Scientist: The surface this antibody Fv covers combines strands, short helices and an exposed loop on a type II toxin-antitoxin RelE/ParE family toxin from an unclassified Cenarchaeum.

The target sequence is MTSEVKWILVQSRQYEKHRKRYQHDQNVSKTLCERLKSLQDAKDPERLGDIKVGPLNGAYGTRLSKSVRLLFMVDRGAKIIRLLGIGDHKNVYHHD

The starting heavy and light chains are VH: QVQLLESGAELARPGASVKLSCKASGYTFTDYIMQWVRQRPGQGLEWIGAINPKSGVTRYSQKFKGKATLTADTSSSTASMQLSSLASEDSAVYYCARGFLTFQYWGQGTSVTVSS VL: DIQMTQSPSSLSASLGGKVTITCKANQDVDIDVAWYQHKPGKGPRLLIYYSSRLQSGISSRFSGSGSGRDYSFSISNLEPEDAATYYCLQTRYYPYTFGGGTKLEIK

Here is the predicted structure of the unmutated complex.
């Protein structure tokens, strides 16, 4: 395959706070690294989400462990994956 | 190339309804959220609401609930906004814009004038 | 609702100069602030997104910074076409809310 356009990851401050909560969980941290690489290399990162969350069904979750998910949005116009948070699949963006 | 072409200017009487359209081209219509924004004369920009054209799910600013109704027709790649029970404060320029958190492409605007 | 207090409401500056516009949110909006240029008769134009990222095709004379509640936007080496009204927009919480705008005149 010739060149692939990689997605840029843009972290929220909320994501960084959540990531620190799991920094000592070896399984979550390893899986997170693998998921981030997969998201960056994907043609359609939305397909790596196993749930849709948030208003307008605009955010996605992908499992890091039995009870922990990475939450993200795909901003196709900017070619950016917006990292929203890590934890239970509750949505923390665009709260009503 | 991405284009959002909005419908022409509207002149309406109080109490009437108008339907504004935003025809999209140059991209896959169902892959992007469509936003609606207005500007009243001498005022700043106001967010009205958004629609996900794939699912039909909408979100509205509370100020515009009951005033604005957003729809999307995937067969014609057209997003629409109906404004009901028009009053003079509804006179404004109305924009559609493509994007979720970043509104990268905008229509040229549709002027709505409500006069008795 | 998030209130975005944009300052100043208007300013005048000379060609080749630099201006800075600010927006302050009444709550933490992370980095979810974008800056738009608006000229009469046209749709707004995205300049900066996610606080500091430059939109494709936009001059590097435009820049942004900030996080949390405090955001800044600057234009360097002012040119005549920079005369416009500029708006910040937060997209962290519904409803999305614009700042009040800053009308920039070039003298």
């Amino acid at each position: 395959m010739t060149s692939e356009v990689k997605w840029i990851l843009v972290q929220s401050r909320q994501y960084e706070k959540h990531r620190k909560r799991y920094q000592h969980d070896q399984n979550v941290s390893k899986t997170l690294c693998e998921r981030l690489k997969s998201l960056q290399d994907a043609k359609d990162p939305e397909r790596l989400g196993d749930i849709k969350v948030g208003p307008l069904n605009g955010a996605y979750g992908t499992r890091l462990s039995k009870s922990v998910r990475l939450l993200f949005m795909v901003d196709r116009g900017a070619k950016i994956i917006r990292l929203l948070g890590i934890g239970d699949h509750k949505n923390v963006y665009h709260h009503d | 190339q991405v284009q959002l072409l909005e419908s022409g200017a509207e002149l309406a009487r109080p109490g009437a309804s108008v339907k504004l359209s935003c025809k999209a081209s140059g991209y896959t219509f169902t892959d992007y959220i469509m936003q609606w924004v207005r500007q009243r004369p001498g005022q700043g920009l106001e967010w009205i609401g958004a629609i996900n054209p794939k699912s039909g799910v909408t979100r509205y600013s509370q100020k515009f609930k009951g005033k604005a109704t957003l729809t999307a027709d995937t067969s014609s790649s057209t997003a629409s906004m109906q404004l009901s029970s028009l009053a003079s404060e509804d006179s404004a320029v109305y924009y559609c814009a493509r994007g979720f958190l970043t509104f990268q492409y905008w229509g040229q605007g549709t002027s709505v004038t409500v006069s008795s | 609702d998030i209130q975005m207090t944009q300052s100043p409401s208007s300013l005048s500056a000379s060609l080749g100069g630099k201006v800075t516009i600010t927006c302050k949110a009444n709550q933490d909006v992370d980095i979810d602030v974008a800056w738009y240029q608006h000229k009469p008769g046209k749709g707004p134009r995205l300049l900066i997104y996610y606080s500091s990222r430059l939109q494709s095709g936009i001059s590097s004379r435009f820049s942004g910074s900030g996080s949390g509640r405090d955001y800044s936007f600057s234009i360097s080496n002012l040119e005549p076409e920079d005369a416009a009204t500029y708006y910040c927009l937060q997209t962290r919480y519904y409803p999305y809310t614009f700042g009040g705008g800053t009308k920039l005149e070039i003298k």

Colleague: Numbering runs sequentially along each chain. The structures and binding effects are model predictions, so experiments could disagree. Each mutant is compared with the parent, the best design so far.

Scientist: Heavy Phe100 rests against target Gly58 and Met73, and light Arg92 hydrogen-bonds to target Gln14. With Phe100 to Arg and Arg92 to Asn, is binding stronger or weaker?

Colleague: Neither; it is predicted to be equivalent, so the parent stays. Arg100 covers the same residues, perhaps using its long aliphatic stem, while Asn92 makes a backbone hydrogen bond with target His95.

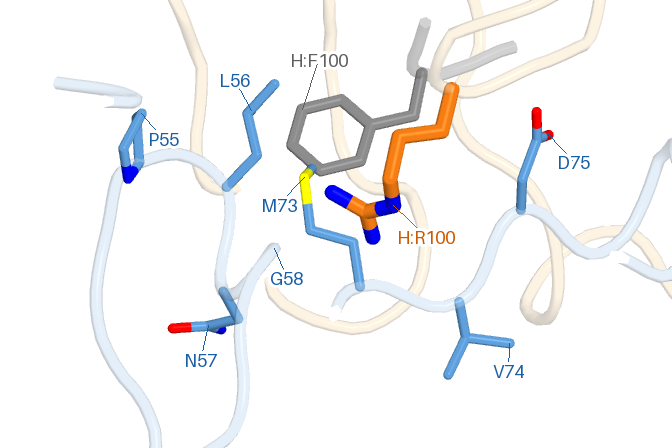
Heavy Phe100 to Arg near target Gly58 and Met73, with the old side chain gray, the new orange and the target blue. In every panel, a dashed line is a polar contact in that particular model; the text counts only contacts that most of the models share.

Scientist: Heavy Arg59 touches target Leu56 and forms a salt bridge with Asp96. Tell me what Arg59 to Gly does to affinity.

Colleague: Leaves it about unchanged in the prediction. Glycine only grazes Leu56 and loses the bridge, which suggests that ion pair contributes little.

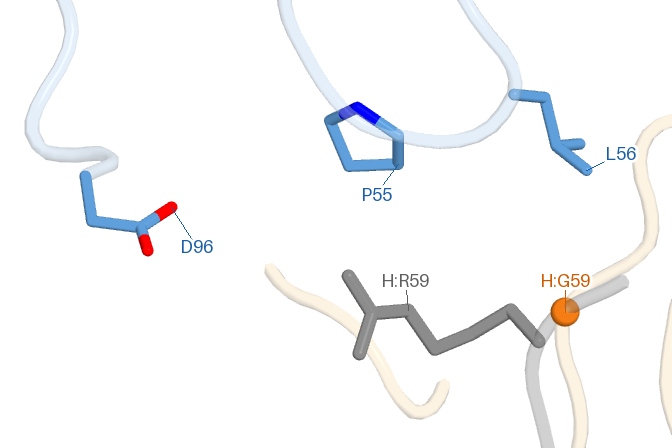
Heavy Arg59 to Gly near target Leu56 and Asp96.

Scientist: How would you describe the impact of heavy Arg59 to Tyr, at that same site?

Colleague: Positive, by the prediction, and this becomes the parent. Tyrosine lies against target Pro55 and Leu56, and light Tyr94 now reaches Leu56 too, though a few contacts elsewhere drop away. An aromatic ring probably covers this nonpolar loop better than arginine does.

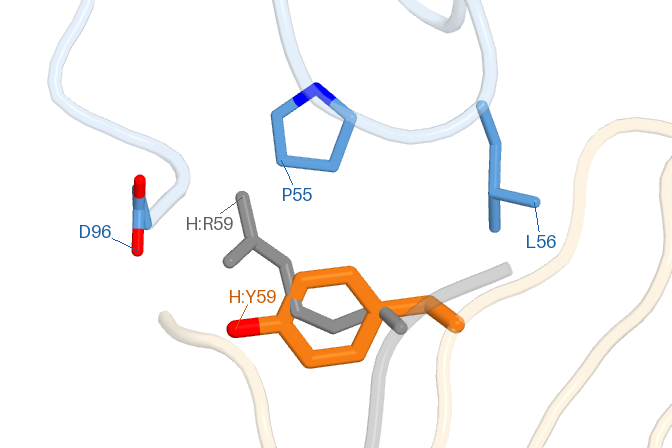
Heavy Arg59 to Tyr near target Pro55 and Leu56.

Scientist: Light Tyr93 leans on target His94. Does binding survive Tyr93 to His intact?

Colleague: Yes, predicted binding is about the same, and the parent stands. Histidine hydrogen-bonds to target Asp96 instead, apparently an even trade along the target's tail.

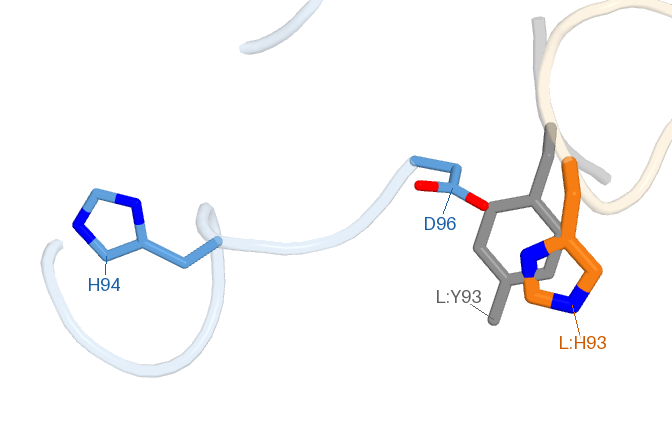
Light Tyr93 to His near target His94 and Asp96.

Scientist: Heavy Tyr59 covers target Pro55 and Leu56. Light Tyr50 hydrogen-bonds to target Asp75 and touches Ile80 and Arg82. If we make Tyr59 to Leu and Tyr50 to Glu, do we lose affinity?

Colleague: Yes, predicted affinity falls sharply. Leu59 keeps both loop contacts. Glu50 forms a salt bridge with Arg82 but loses Asp75 and Ile80. Replacing a ring with an acid near Asp75 may be costly, though either swap could be responsible.

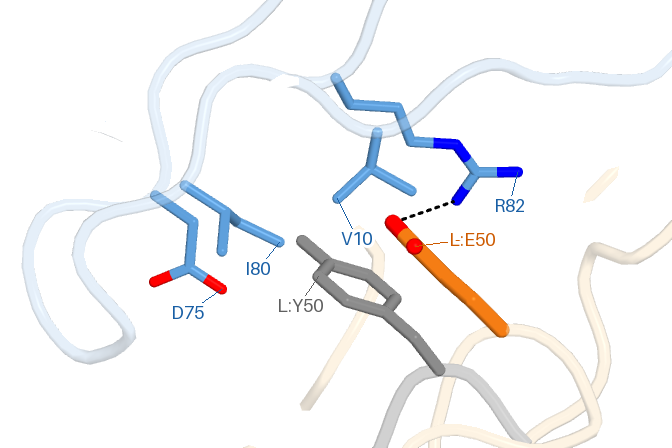
Light Tyr50 to Glu near target Asp75, Ile80 and Arg82.

Scientist: Heavy Gln104 hydrogen-bonds to the backbone of target Gly77. Does Gln104 to Asn make a stronger binder or a weaker one?

Colleague: A stronger one, as modelled, so it is the new parent. The shorter amide only brushes Gly77 here, while heavy Leu101 regains target Met73 and light Tyr50 loses Arg82. The contacts don't clearly explain the gain.

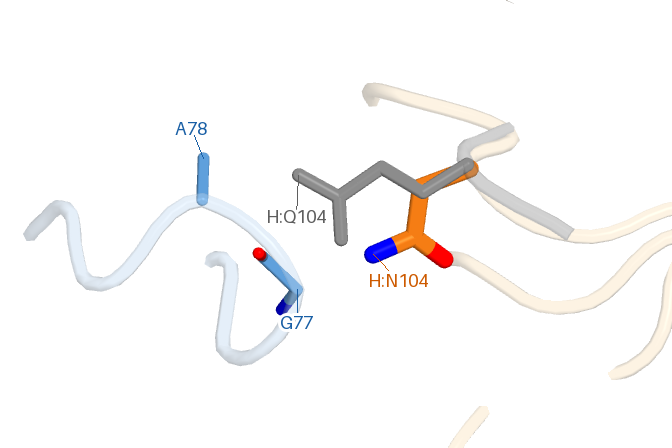
Heavy Gln104 to Asn near target Gly77 and Ala78.

Scientist: Heavy Thr102 hydrogen-bonds to target Asp75, and light Ile31 sits against target Arg82. What do Thr102 to Leu and Ile31 to Pro do to affinity?

Colleague: They are predicted to lower it greatly, and the complex cannot be placed reliably enough to read contacts. Leucine lacks the hydroxyl, and proline could distort the light chain's first binding loop. Either or both may matter.

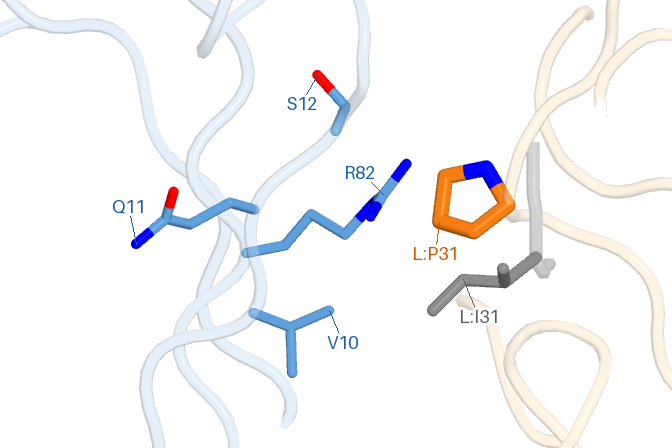
Light Ile31 to Pro near target Ser12 and Arg82.

Scientist: Heavy Asn52 hydrogen-bonds to the backbone of target Leu56. What is the impact of Asn52 to Ser?

Colleague: Negative, most likely, going by the model. Serine hardly reaches Leu56, and heavy Ala50 loses its contact there too. Serine is probably too short to make the bond.

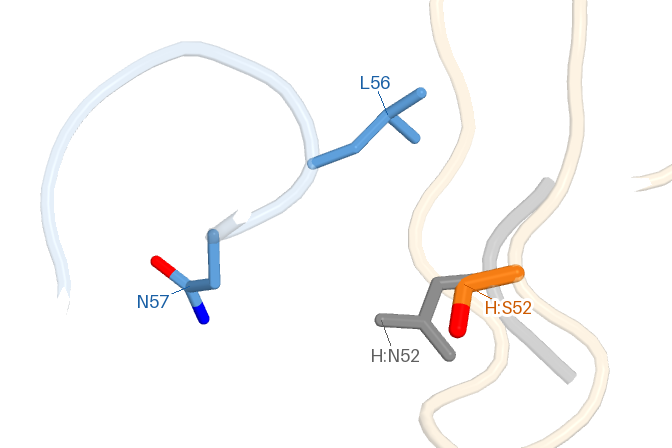
Heavy Asn52 to Ser near target Leu56 and Asn57.

Scientist: Light Tyr94 lies against target Pro55 and Leu56. Does binding come through Tyr94 to Arg intact?

Colleague: No, it is expected to weaken. Arginine keeps Leu56 but loses Pro55, and heavy Ala50 again slips off Leu56. A charged group seems poorly suited to this nonpolar patch.

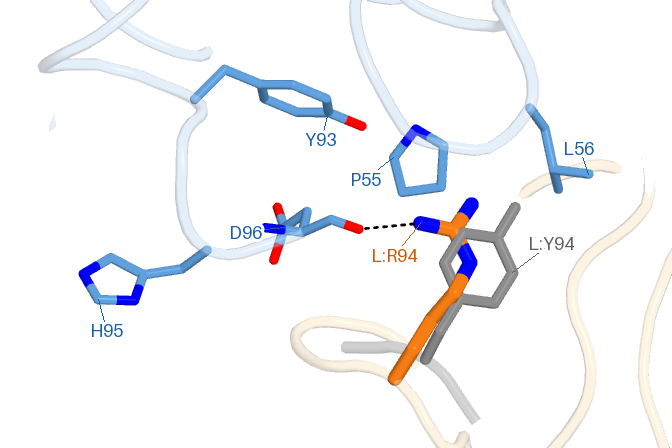
Light Tyr94 to Arg near target Pro55 and Leu56.

Scientist: Light Arg53 touches target Ile80. Do we lose affinity with Arg53 to Met?

Colleague: Yes, computed affinity falls, even though methionine touches both Ile80 and target Val10. The added contact doesn't account for that; perhaps arginine's charge or polar tip matters.

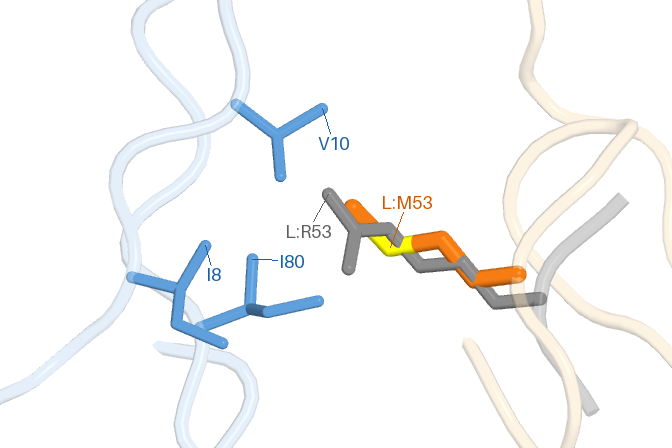
Light Arg53 to Met near target Val10 and Ile80.

Scientist: Heavy Thr58 only skims target Leu56. Is the Thr58 to Ser mutant stronger or weaker?

Colleague: Neither, in the prediction, so we keep threonine. Serine is just as peripheral, and the missing methyl probably does little at the interface.

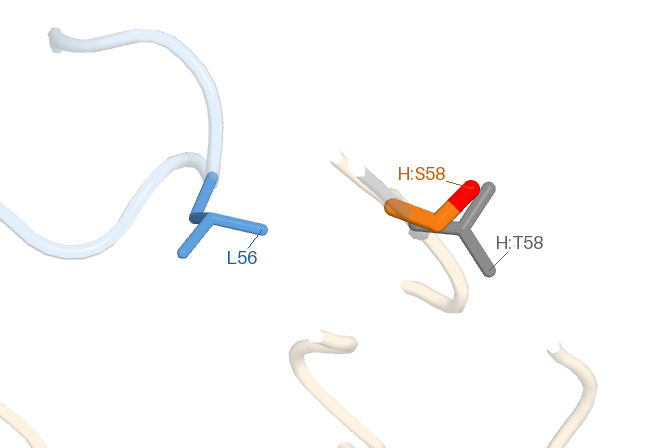
Heavy Thr58 to Ser near target Leu56.

Scientist: Light Asp28 forms a salt bridge with target Arg13. Tell me what Asp28 to Tyr does to affinity.

Colleague: Lowers it greatly, the model says. Tyrosine makes only glancing contact with Arg13 and Gln14. Losing the charge partner for Arg13 is the likely cause.

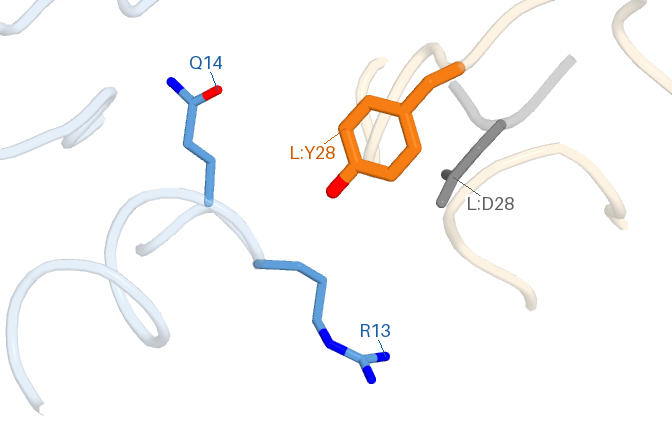
Light Asp28 to Tyr near target Arg13 and Gln14.

Scientist: Heavy Asn52 has its bond to the target Leu56 backbone, and heavy Arg98 grazes target Gly77. How would you describe Asn52 to Gln with Arg98 to Lys?

Colleague: Strongly negative, as predicted. Gln52 loses the bond, and Lys98 stays marginal. With the serine result, that suggests position 52 needs asparagine's particular reach, although Lys98 may share the blame.

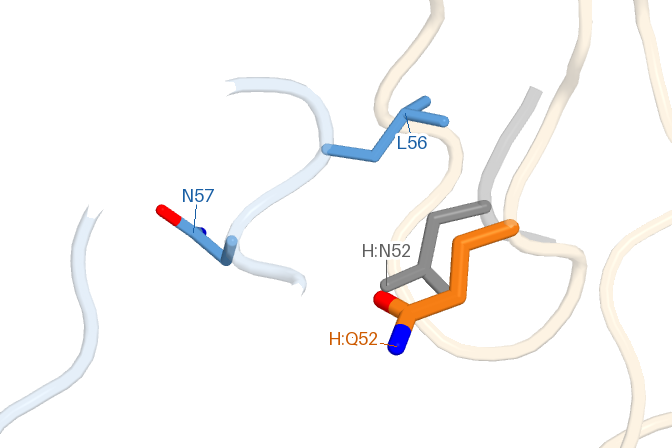
Heavy Asn52 to Gln near target Leu56 and Asn57.

Scientist: In this parent, light Arg92 makes a backbone hydrogen bond with target His94. Does binding survive Arg92 to Asp?

Colleague: No, predicted binding weakens severely. Aspartate makes a backbone bond with His95, as asparagine did in the earlier double mutant without a net loss. The negative charge may be the trouble, perhaps through repulsion from target Asp96 or the light chain's own aspartates.

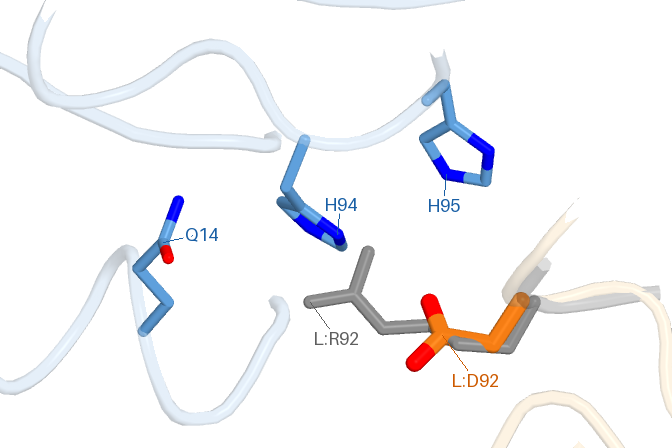
Light Arg92 to Asp near target Gln14, His94 and His95.

Scientist: Heavy Val57 touches target Leu56, and light Tyr94 covers Pro55 and Leu56. If we make Val57 to Ala and Tyr94 to Leu, do we lose affinity?

Colleague: No, we gain it in the prediction, and both swaps enter the parent. Ala57 and Leu94 keep those same contacts. Smaller nonpolar side chains may fit the loop more comfortably, but neither swap can be credited alone.

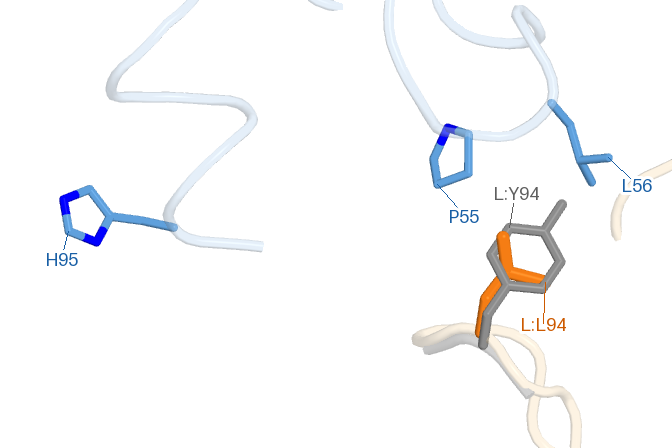
Light Tyr94 to Leu near target Pro55 and Leu56.

Scientist: Light Arg53 still touches target Ile80. Does Arg53 to Asn give a stronger binder or a weaker one?

Colleague: A weaker one, as computed. Asparagine holds no lasting contact with the target. Since methionine also fares worse, this position may favor both length and positive charge.

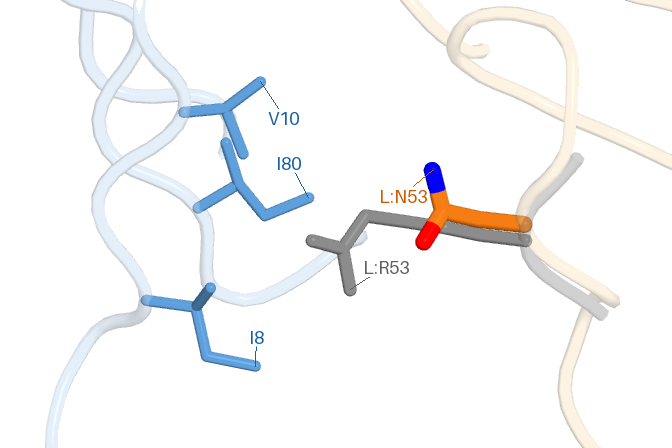
Light Arg53 to Asn near target Val10 and Ile80.

Scientist: Which design comes out best overall?

Colleague: The one carrying heavy Val57 to Ala, Arg59 to Tyr and Gln104 to Asn, plus light Tyr94 to Leu. It is predicted to bind far better than the start, with a confidently modelled interface in which Asn104 does hydrogen-bond to the target Gly77 backbone.

Its sequences are VH: QVQLLESGAELARPGASVKLSCKASGYTFTDYIMQWVRQRPGQGLEWIGAINPKSGATYYSQKFKGKATLTADTSSSTASMQLSSLASEDSAVYYCARGFLTFNYWGQGTSVTVSS VL: DIQMTQSPSSLSASLGGKVTITCKANQDVDIDVAWYQHKPGKGPRLLIYYSSRLQSGISSRFSGSGSGRDYSFSISNLEPEDAATYYCLQTRYLPYTFGGGTKLEIK

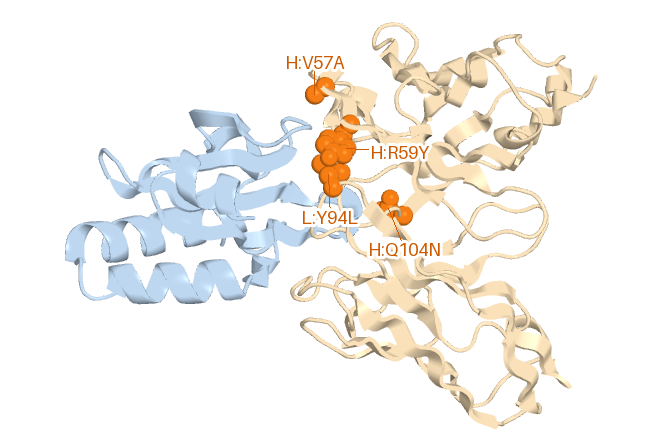
The whole final complex, with the target pale blue, the binder pale orange and side chains that differ from the start as orange spheres.

Scientist: So what does this target want from a binder?

Colleague: The predictions favor nonpolar cover for target Pro55 and Leu56, from heavy Tyr59 and Ala57 and light Leu94, with heavy Asn52 bonding to that loop's backbone. They favor acids facing the target's arginines: light Asp28 at Arg13 and, judging by contacts alone, light Asp30 and Asp32 at Arg82. The best design also keeps the hydroxyls of heavy Thr102 and light Tyr50 on target Asp75, heavy Asn104 beside Gly77, and light Arg53 against Ile80.

They argue against arginine at light 94, an acid at light 92, and replacing light Asp28, light Arg53 or heavy Asn52. Glutamate at light 50, proline at light 31 and leucine at heavy 102 are suspect, though each appears only in a double mutant.